Engineer: The target is a Nudix hydrolase domain-containing protein from Erysipelotrichaceae, or possibly one domain of it: MEFLDLYSESRQKSGKIIQRSQKVPKGSYRLVIHVCVFDPNGKMLIQKRSQSKKLWPGMWDVSVAGGVKAGENARQAAIRECQEEIGADLNDLIKGQPDFSLSFSEGFDDFFLVTLAGRPESLAAQKSEVDSLCWASKEEIMEMIQSSTFIPYQFSLIDLIFALNKDHSIYQLNSQSCEFENSESV

The starting design is a 63-residue minibinder: MRFRFDRDNSLLRAMMRLLIDMLRAAGDGFYKLEIRLSENVYLYLTARYGNDRFEMRLRIFED

Structure prediction before any mutation:
């Protein structure tokens, strides 16, 4: 039996707890994390969800995703889910805050982007959670969404994730672009 | 702050497109996207549709 903390609109734990199977009450929010793991060539590790999963059985998904349990924060959940779903200890690569967060009427989705120095020789997926793993380009993921083999995320979300993985794309643009000088504030 | 919102701003377009797509799928609502631009700088983009009004706001927040 898995329990979740509920959050307020301001992302503060409200002190209320629900079972994972329960509907989130109006005015309350649940927290979900996603971890998107990239190799040095910019391909994302993707997972095929176990056929035994209640939601999206047998569908491809981003590297790691899961709900934040009662008593955890987002980073702790991200680290735990990576170990459980792909057998990876990413404690040193997952920062205290996500790379981006989406807020909507029922919750917060936190995204952690991780780039590995190289592809690990093996990853140990827990078969009750994950059937298989592979590395995919943005275009391959979008094709899989179109063919209904990948969870139907908005294409714009996939675009954002891959754009953010390119470290300099947020801070630097084409050399013909205008630049505003950064002033250090402390 | 060094911050580039020029003619090759595909990241900004992706951010805006995502919130628009979320609103279109829902029909109305309020969505917030918070993105870490650097160690101390965040981009905060919100989009709202309701009561025949559409609003999108972009803020830059330095911590």
């Amino acid at each position: 039996m898995e329990f979740l903390d509920l959050y307020s609109e301001s992302r503060q734990k409200s002190g209320k707890i629900i079972q994972r199977s329960q509907k989130v009450p109006k005015g309350s929010y649940r927290l979900v994390i996603h971890v998107c793991v990239f190799d040095p060539n910019g391909k994302m590790l993707i997972q095929k969800r176990s056929q035994s999963k209640k939601l999206w059985p047998g569908m491809w998904d981003v590297s790691v995703a899961g709900g934040v349990k009662a008593g955890e924060n987002a980073r702790q959940a991200a680290i735990r889910e990576c170990q459980e779903e792909i057998g990876a200890d990413l404690n040193d690569l997952i920062k205290g805050q996500p790379d981006f967060s989406l807020s909507f009427s029922e919750g917060f989705d936190d995204f952690f982007l991780v780039t590995l120095a190289g592809r690990p020789e093996s990853l140990a997926a827990q078969k009750s959670e994950v059937d298989s793993l592979c590395w995919a380009s943005k275009e391959e993921i979008m094709e899989m969404i179109q063919s209904s083999t990948f969870i139907p995320y908005q294409f714009s979300l996939i675009d954002l994730i891959f754009a953010l993985n390119k470290d300099h794309s947020i801070y630097q643009l084409n050399s013909q672009s205008c630049e505003f000088e950064n002033s250090e504030s402390v | 702050m060094r911050f580039r919102f020029d003619r090759d701003n595909s990241l900004l377009r992706a951010m805006m497109r995502l919130l628009i797509d979320m609103l279109r799928a829902a029909g109305d609502g309020f969505y917030k996207l918070e993105i870490r631009l650097s160690e101390n700088v965040y981009l905060y983009l919100t989009a709202r549709y309701g009561n025949d009004r559409f609003e999108m706001r972009l803020r830059i927040f330095e911590d």

Where does it sit?

Analyst: Its first helix lies against the target helix running through Ser156 and Leu164, and its first strand pairs with the target strand from Asp99 to Ser103. All structures and binding outcomes here are computed, with no experiment behind them. Each candidate builds on the best design so far and is compared with it.

Engineer: What does R2Q/R4F/L33S do? In the binder's opening loop, Arg2 makes no lasting contact and Arg4 grazes target Cys178. Leu33, on the first strand, rests against target Phe100, Leu102 and Leu160.

Analyst: Computed binding goes down. The binder shifts, neither loop residue engages, and Ser33 keeps only Phe100. A small polar side chain probably leaves this hydrophobic patch underfilled.

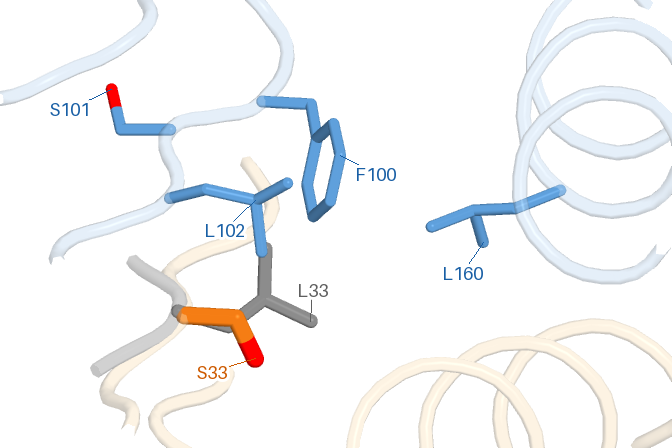
L33S near target Phe100, Leu102 and Leu160, with the old side chain gray, the new one orange and target residues blue. Only one of the repeated predictions is pictured each time, with dashes for its possible hydrogen bonds; the text goes by what most predictions agree on, which may be fewer bonds.

Engineer: And Y31F/L33S/L37M? Along the same strand, Tyr31 leans on target Phe104, and Leu37's backbone hydrogen-bonds to target Tyr171.

Analyst: It underperforms badly in silico, with no reliable placement on the target. Losing Leu33 is again suspect, but the larger drop suggests the accompanying swaps matter too.

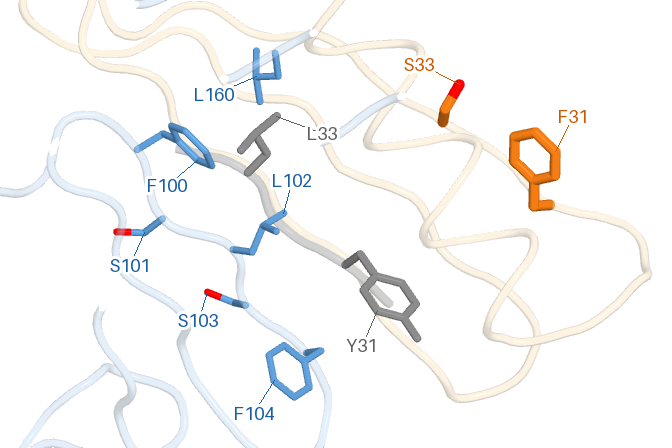
L33S and Y31F, overlaid on the earlier pose, near target Phe100, Leu102, Phe104 and Leu160.

Engineer: What about R2L/D8E/L33K? Leu33 has its hydrophobic patch, while loop residues Arg2 and Asp8 have no regular partner.

Analyst: The set is predicted to weaken binding sharply, and no convincing complex emerges. Burying lysine's charge among nonpolar target residues is the likeliest cost.

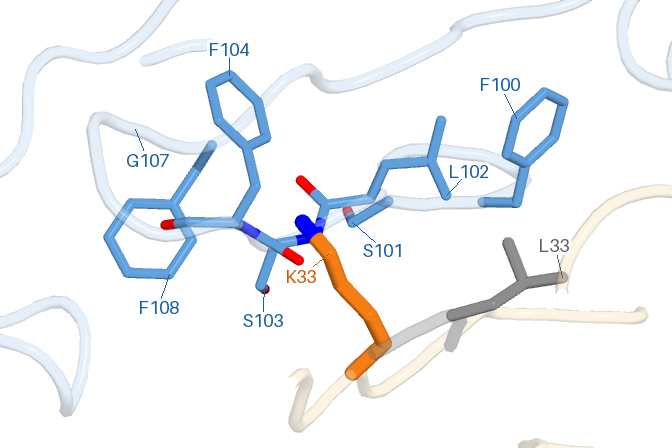
L33K, overlaid on the earlier pose, near target Phe100, Leu102 and Phe104.

Engineer: How does R7H/M15L/E62N fare? Loop residue Arg7 brushes target Gln176 and Ser177, helix residue Met15 grazes target Leu160, and Glu62 on the third strand has no stable contact.

Analyst: Computed binding goes down steeply, leaving the binder's position uncertain. Such light contacts don't explain the drop.

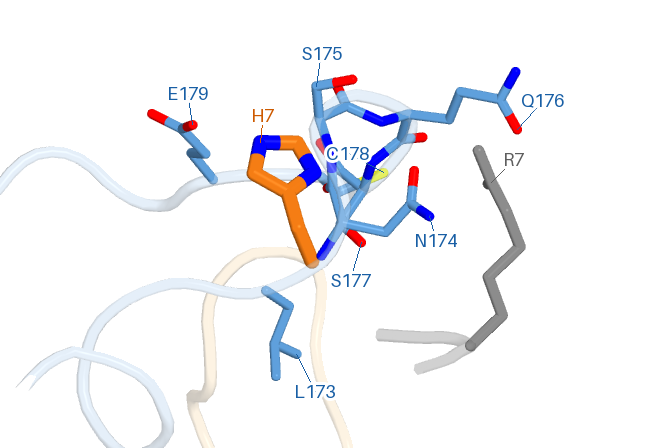
R7H, overlaid on the earlier pose, near target Gln176 and Ser177.

Engineer: And M1G/R4Y/D6S, all in the opening loop? Met1 and Arg4 skim target Phe180 and Cys178 respectively, and Asp6 lies against target Ser177.

Analyst: Computed binding stays about level, so the starting design remains. In a shifted pose, Gly1 is free, Tyr4 makes a backbone hydrogen bond with target Ile170, and Ser6 brushes target Ser169 and Ile170. The loop seems to trade one modest set of contacts for another.

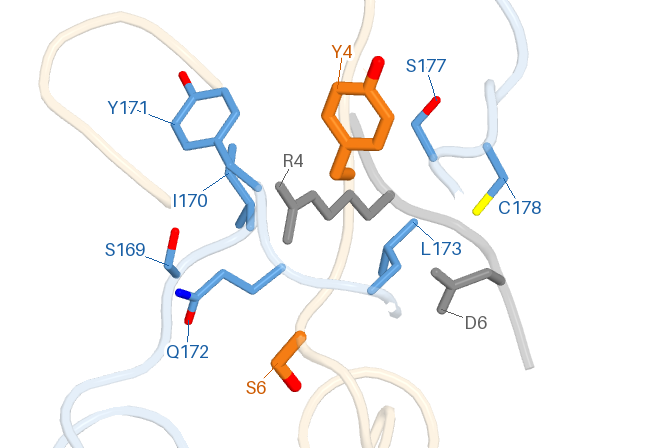
R4Y and D6S near target Ser169, Ile170, Ser177 and Cys178.

Engineer: What happens with D8H/L33R/I35Q? Asp8 is unengaged, while Ile35 sits alongside Leu33, against target Phe100, Leu160 and Leu164.

Analyst: This candidate underperforms by a wide margin in silico and has no dependable pose. Putting a charge and an amide on the strand's hydrophobic face probably spoils its fit.

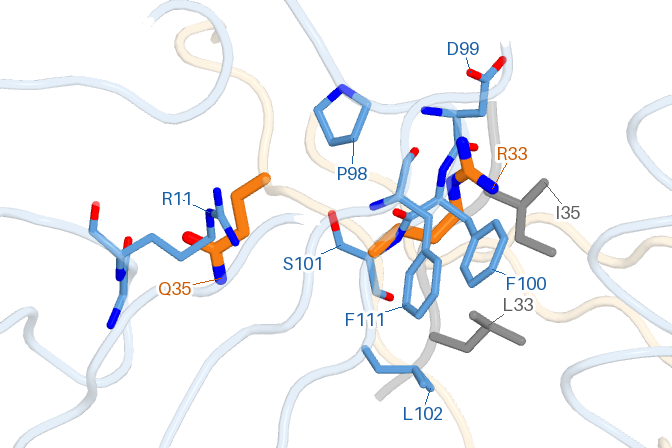
L33R and I35Q, overlaid on the earlier pose, near target Phe100 and Leu102.

Engineer: Consider M1H/R2Y/D21H. Met1 and Arg2 contribute little contact, but Asp21 on the helix meets target Gln154 and hydrogen-bonds to target Ser156.

Analyst: These swaps are predicted to weaken binding. The binder moves, and His1 and Tyr2 find no partners. His21 keeps the hydrogen bond but loses Gln154, so compact aspartate may suit this polar spot better.

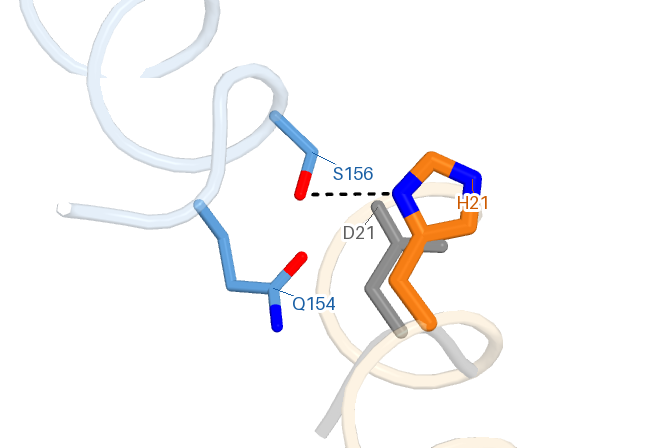
D21H near target Gln154 and Ser156.

Engineer: What of L11I/D28E? Binder Leu11, early in the helix, nestles against target Ala163 and Leu164. Loop residue Asp28 has no lasting contact.

Analyst: Computed binding goes up, making this the best design so far. The pose adjusts, and Ile11 keeps both partners while also reaching target Asp167. Glu28 stays free, so isoleucine's branched shape is the likelier contributor, though the swaps aren't separated.

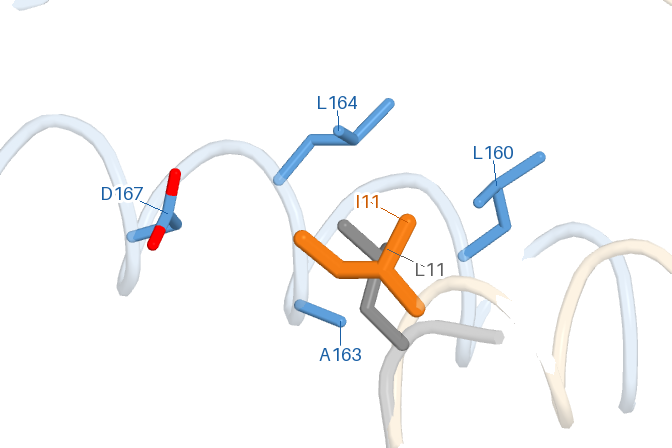
L11I near target Ala163, Leu164 and Asp167.

Engineer: Then A25S/K32F? Ala25 on the helix grazes target Gln154. Lys32 on the first strand lies against target Ser103 and pairs with its backbone.

Analyst: It underperforms in silico. Ser25 still grazes Gln154, while Phe32 keeps the pairing and spreads over target Arg11, Ser101, Leu102 and Phe108. But the binder shifts, pulling its Leu18, Met22 and Tyr31 off target Gln154, Leu102 and Phe104 respectively. Those losses may outweigh the gains.

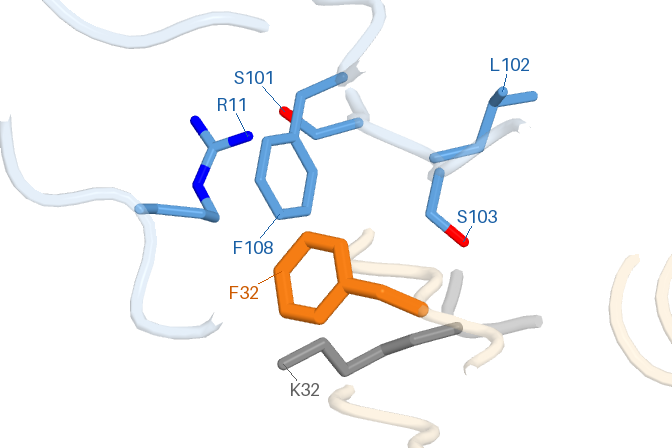
K32F near target Arg11, Ser101, Leu102, Ser103 and Phe108.

Engineer: What does R7K/D21R bring? In the best design so far, binder Arg7 forms a salt bridge with target Asp167, and Asp21 still meets Gln154 and Ser156.

Analyst: A large drop in computed binding. With the binder repositioned, Lys7 loses the salt bridge despite keeping the charge, and long Arg21 merely skims Gln154 and Ser156, without aspartate's hydrogen bond. Either loss could be responsible.

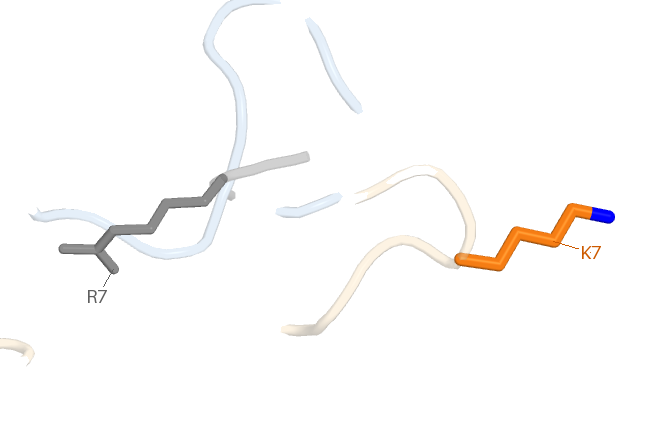
R7K, with no target residue close enough to be drawn.

Engineer: And R4F/L18G/K32I? Arg4 brushes target Tyr171, Leu18 on the helix presses against target Gln154, Ser156 and Leu157, and Lys32 pairs with Ser103.

Analyst: Together they are predicted to weaken binding greatly, with no trustworthy pose. Glycine removes a well-packed side chain and tends to destabilize helices, making it the main suspect.

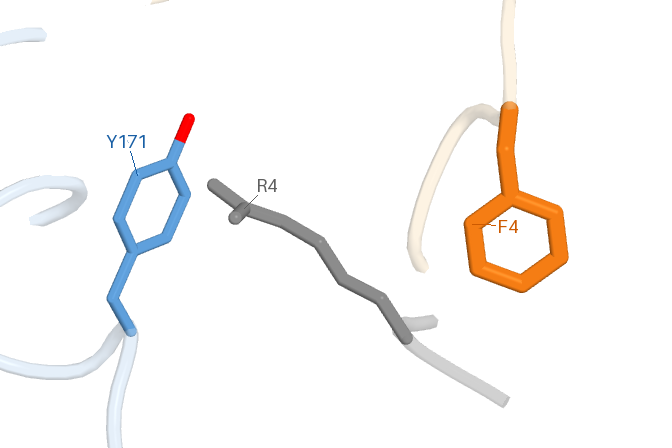
R4F, overlaid on the earlier pose, near target Tyr171.

Engineer: How about L33F/R36F/L37E? Leu33 occupies its patch, Arg36 pairs with the backbone of target Asp99, and Leu37 only brushes target Tyr171.

Analyst: Computed binding goes down heavily, and the placement becomes unreliable. Phenylalanine may be too bulky at binder position 33, but three swaps on the pairing strand leave the cause open.

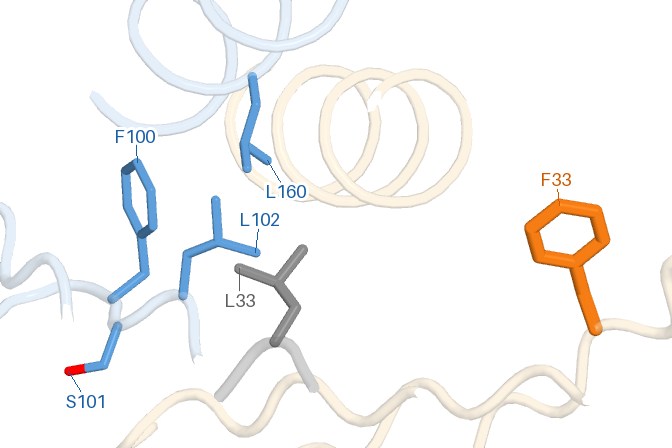
L33F, overlaid on the earlier pose, near target Phe100, Leu102 and Leu160.

Engineer: What about K32W/R36K/L58S? Lys32 and Arg36 pair with target Ser103 and Asp99 respectively. Leu58, on the third strand, has no regular target contact.

Analyst: This one outperforms in silico and becomes the best design so far. Trp32 keeps the pairing and covers target Arg11, Ser101, Leu102, Ser103 and Phe108. Lys36 keeps its pairing and also lies against Asp99, while Ser58 stays free. As the pose shifts, binder Glu34 gains a salt bridge with target Arg11. Phe32 covered similar ground but came with losses elsewhere, so the benefit probably depends on the whole arrangement.

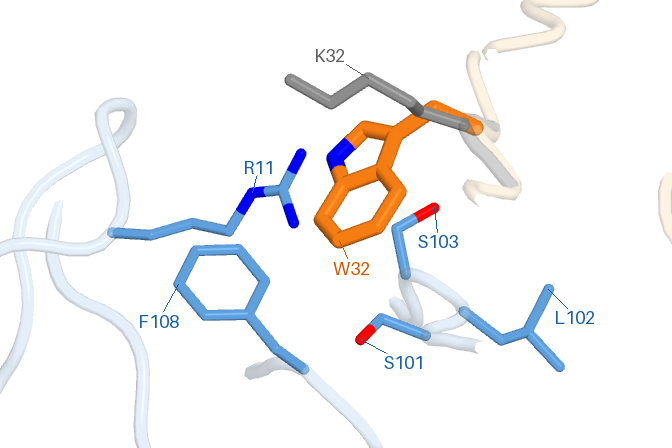
K32W near target Arg11, Ser101, Leu102, Ser103 and Phe108.

Engineer: And K36F/Y44M? Lys36 has those Asp99 contacts, and Tyr44 on the second strand grazes target Arg11.

Analyst: Computed binding goes down sharply, with no credible complex. Both candidates with Phe36 share that fate, hinting that an aromatic ring suits the acidic Asp99 neighborhood poorly.

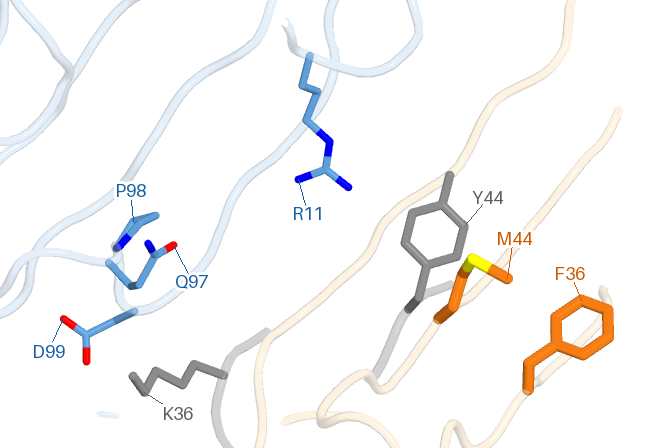
K36F and Y44M, overlaid on the earlier pose, near target Arg11 and Asp99.

Engineer: What does Y31M/E34R/K36R do? Tyr31 leans on target Phe104, Glu34 bridges to target Arg11 and pairs with target Ser101, and Lys36 lies against Asp99.

Analyst: It is predicted to weaken binding severely. Met31 only skims Ser103 and Phe104, and Arg36 retains just its backbone pairing. Arg34 also stays paired, but puts a positive charge beside target Arg11, which loses contact with binder Trp32. Repulsion probably accounts for much of the drop.

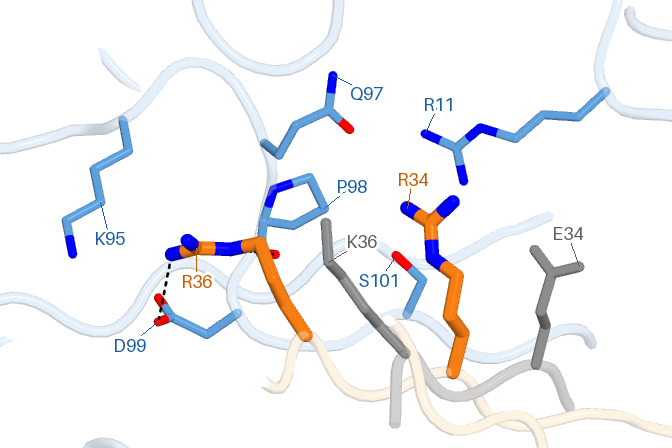
K36R and E34R near target Arg11, Asp99 and Ser101.

Engineer: How does R2P/A14I/I35L compare? Arg2 is unengaged, Ala14 on the helix touches target Leu160, and Ile35 contacts target Phe100, Leu160 and Leu164.

Analyst: Computed binding goes up, so these swaps join the best design so far. In the adjusted pose, Pro2 is free, Ile14 reaches target Asp159 as well as Leu160, and Leu35 keeps only Leu164. The larger side chain at 14 may fill space between the helices, but with Leu35 losing contacts, the explanation is incomplete.

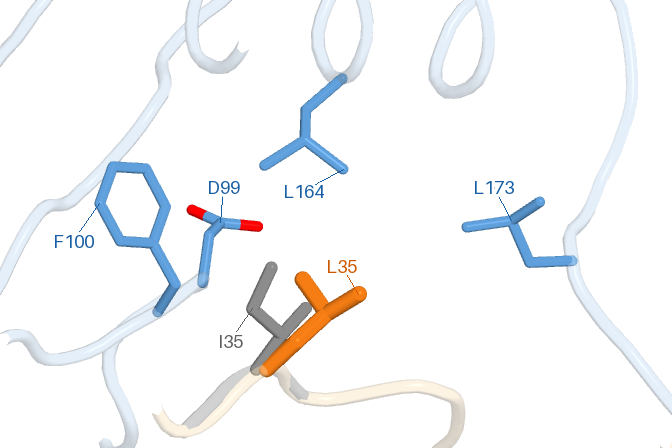
I35L near target Phe100 and Leu164.

Engineer: And F3H/F5W/Y44M? Loop residues Phe3 and Phe5 have no lasting partners, and Tyr44 grazes target Arg11.

Analyst: It roughly ties in silico and isn't kept. The pose shifts, but His3 and Trp5 remain free and Met44 grazes Arg11 too. That tolerance points further toward Phe36 as the problem in K36F/Y44M.

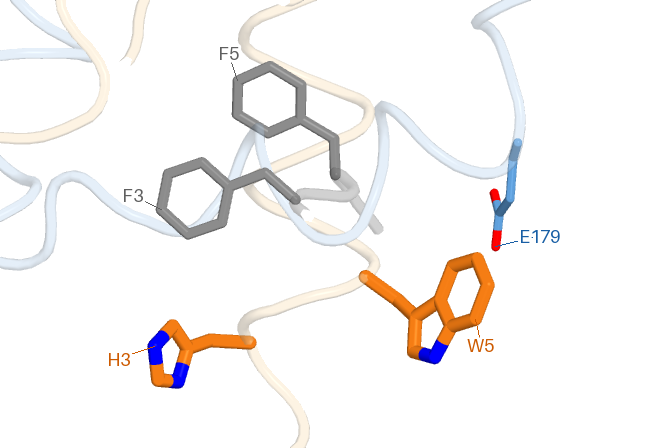
F3H and F5W near target Glu179.

Engineer: What about R4Y/R7D/W32L? Arg4 and Arg7 now lack stable contacts, while Trp32 spans target Arg11, Ser101, Leu102, Ser103 and Phe108.

Analyst: It underperforms markedly in silico. Tyr4 and Asp7 are unengaged, and Leu32 keeps only the backbone pairing with Ser103. The binder shifts and gains contacts elsewhere, but its Leu18 leaves target Leu102 and Gln154, and its Leu33 leaves target Leu160. Losing the broad ring is a plausible cause, though every candidate replacing Arg7 also drops steeply.

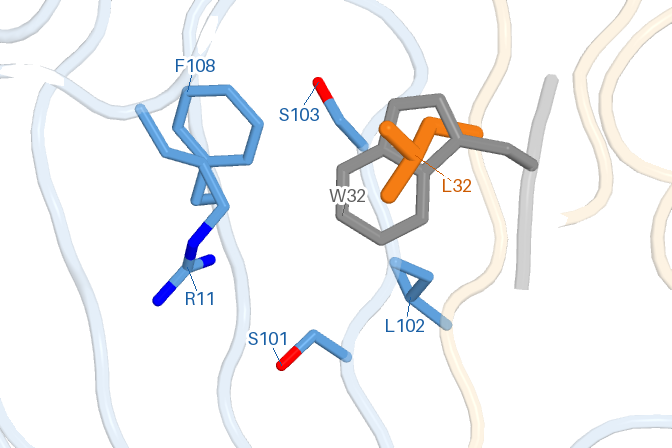
W32L near target Arg11, Ser101, Leu102, Ser103 and Phe108.

Engineer: Which design is best overall?

Analyst: The one carrying R2P/L11I/A14I/D28E/K32W/I35L/R36K/L58S, which far outperforms the start in silico and has a confidently predicted interface: MPFRFDRDNSILRIMMRLLIDMLRAAGEGFYWLELKLSENVYLYLTARYGNDRFEMRSRIFED

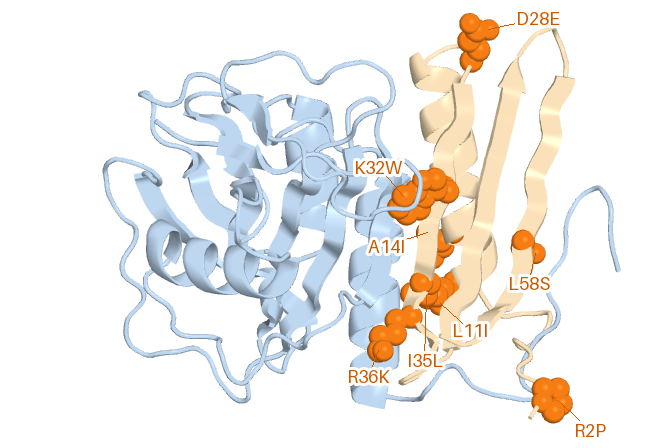
The final complex, with the target pale blue, the binder pale orange and side chains that differ from the start as orange spheres.

Engineer: So what does this target want from a binder?

Analyst: The predictions favor a helix and a pairing strand that together cover target Leu102, Leu157, Leu160 and Leu164. That means aliphatic side chains, as in binder Ile11, Ile14, Leu18, Leu33 and Leu35, supported by Met15 and Met22. At the polar rim, they favor Asp21 beside target Gln154 and Ser156.

The binder's strand should keep its backbone bonds to target Asp99, Ser101 and Ser103. Its favored side chains there are broad Trp32 against target Arg11 and Phe108, acidic Glu34 facing that arginine, and Lys36 beside Asp99.

The predictions argue against polar or charged residues at binder positions 33 and 35, phenylalanine at 33 or 36, glycine at 18, bulkier residues at 21 and a positive charge at 34. Much of the opening loop seems tolerant, but Arg7 looks safer left alone. Because the swaps come in groups, each single-residue preference remains an inference.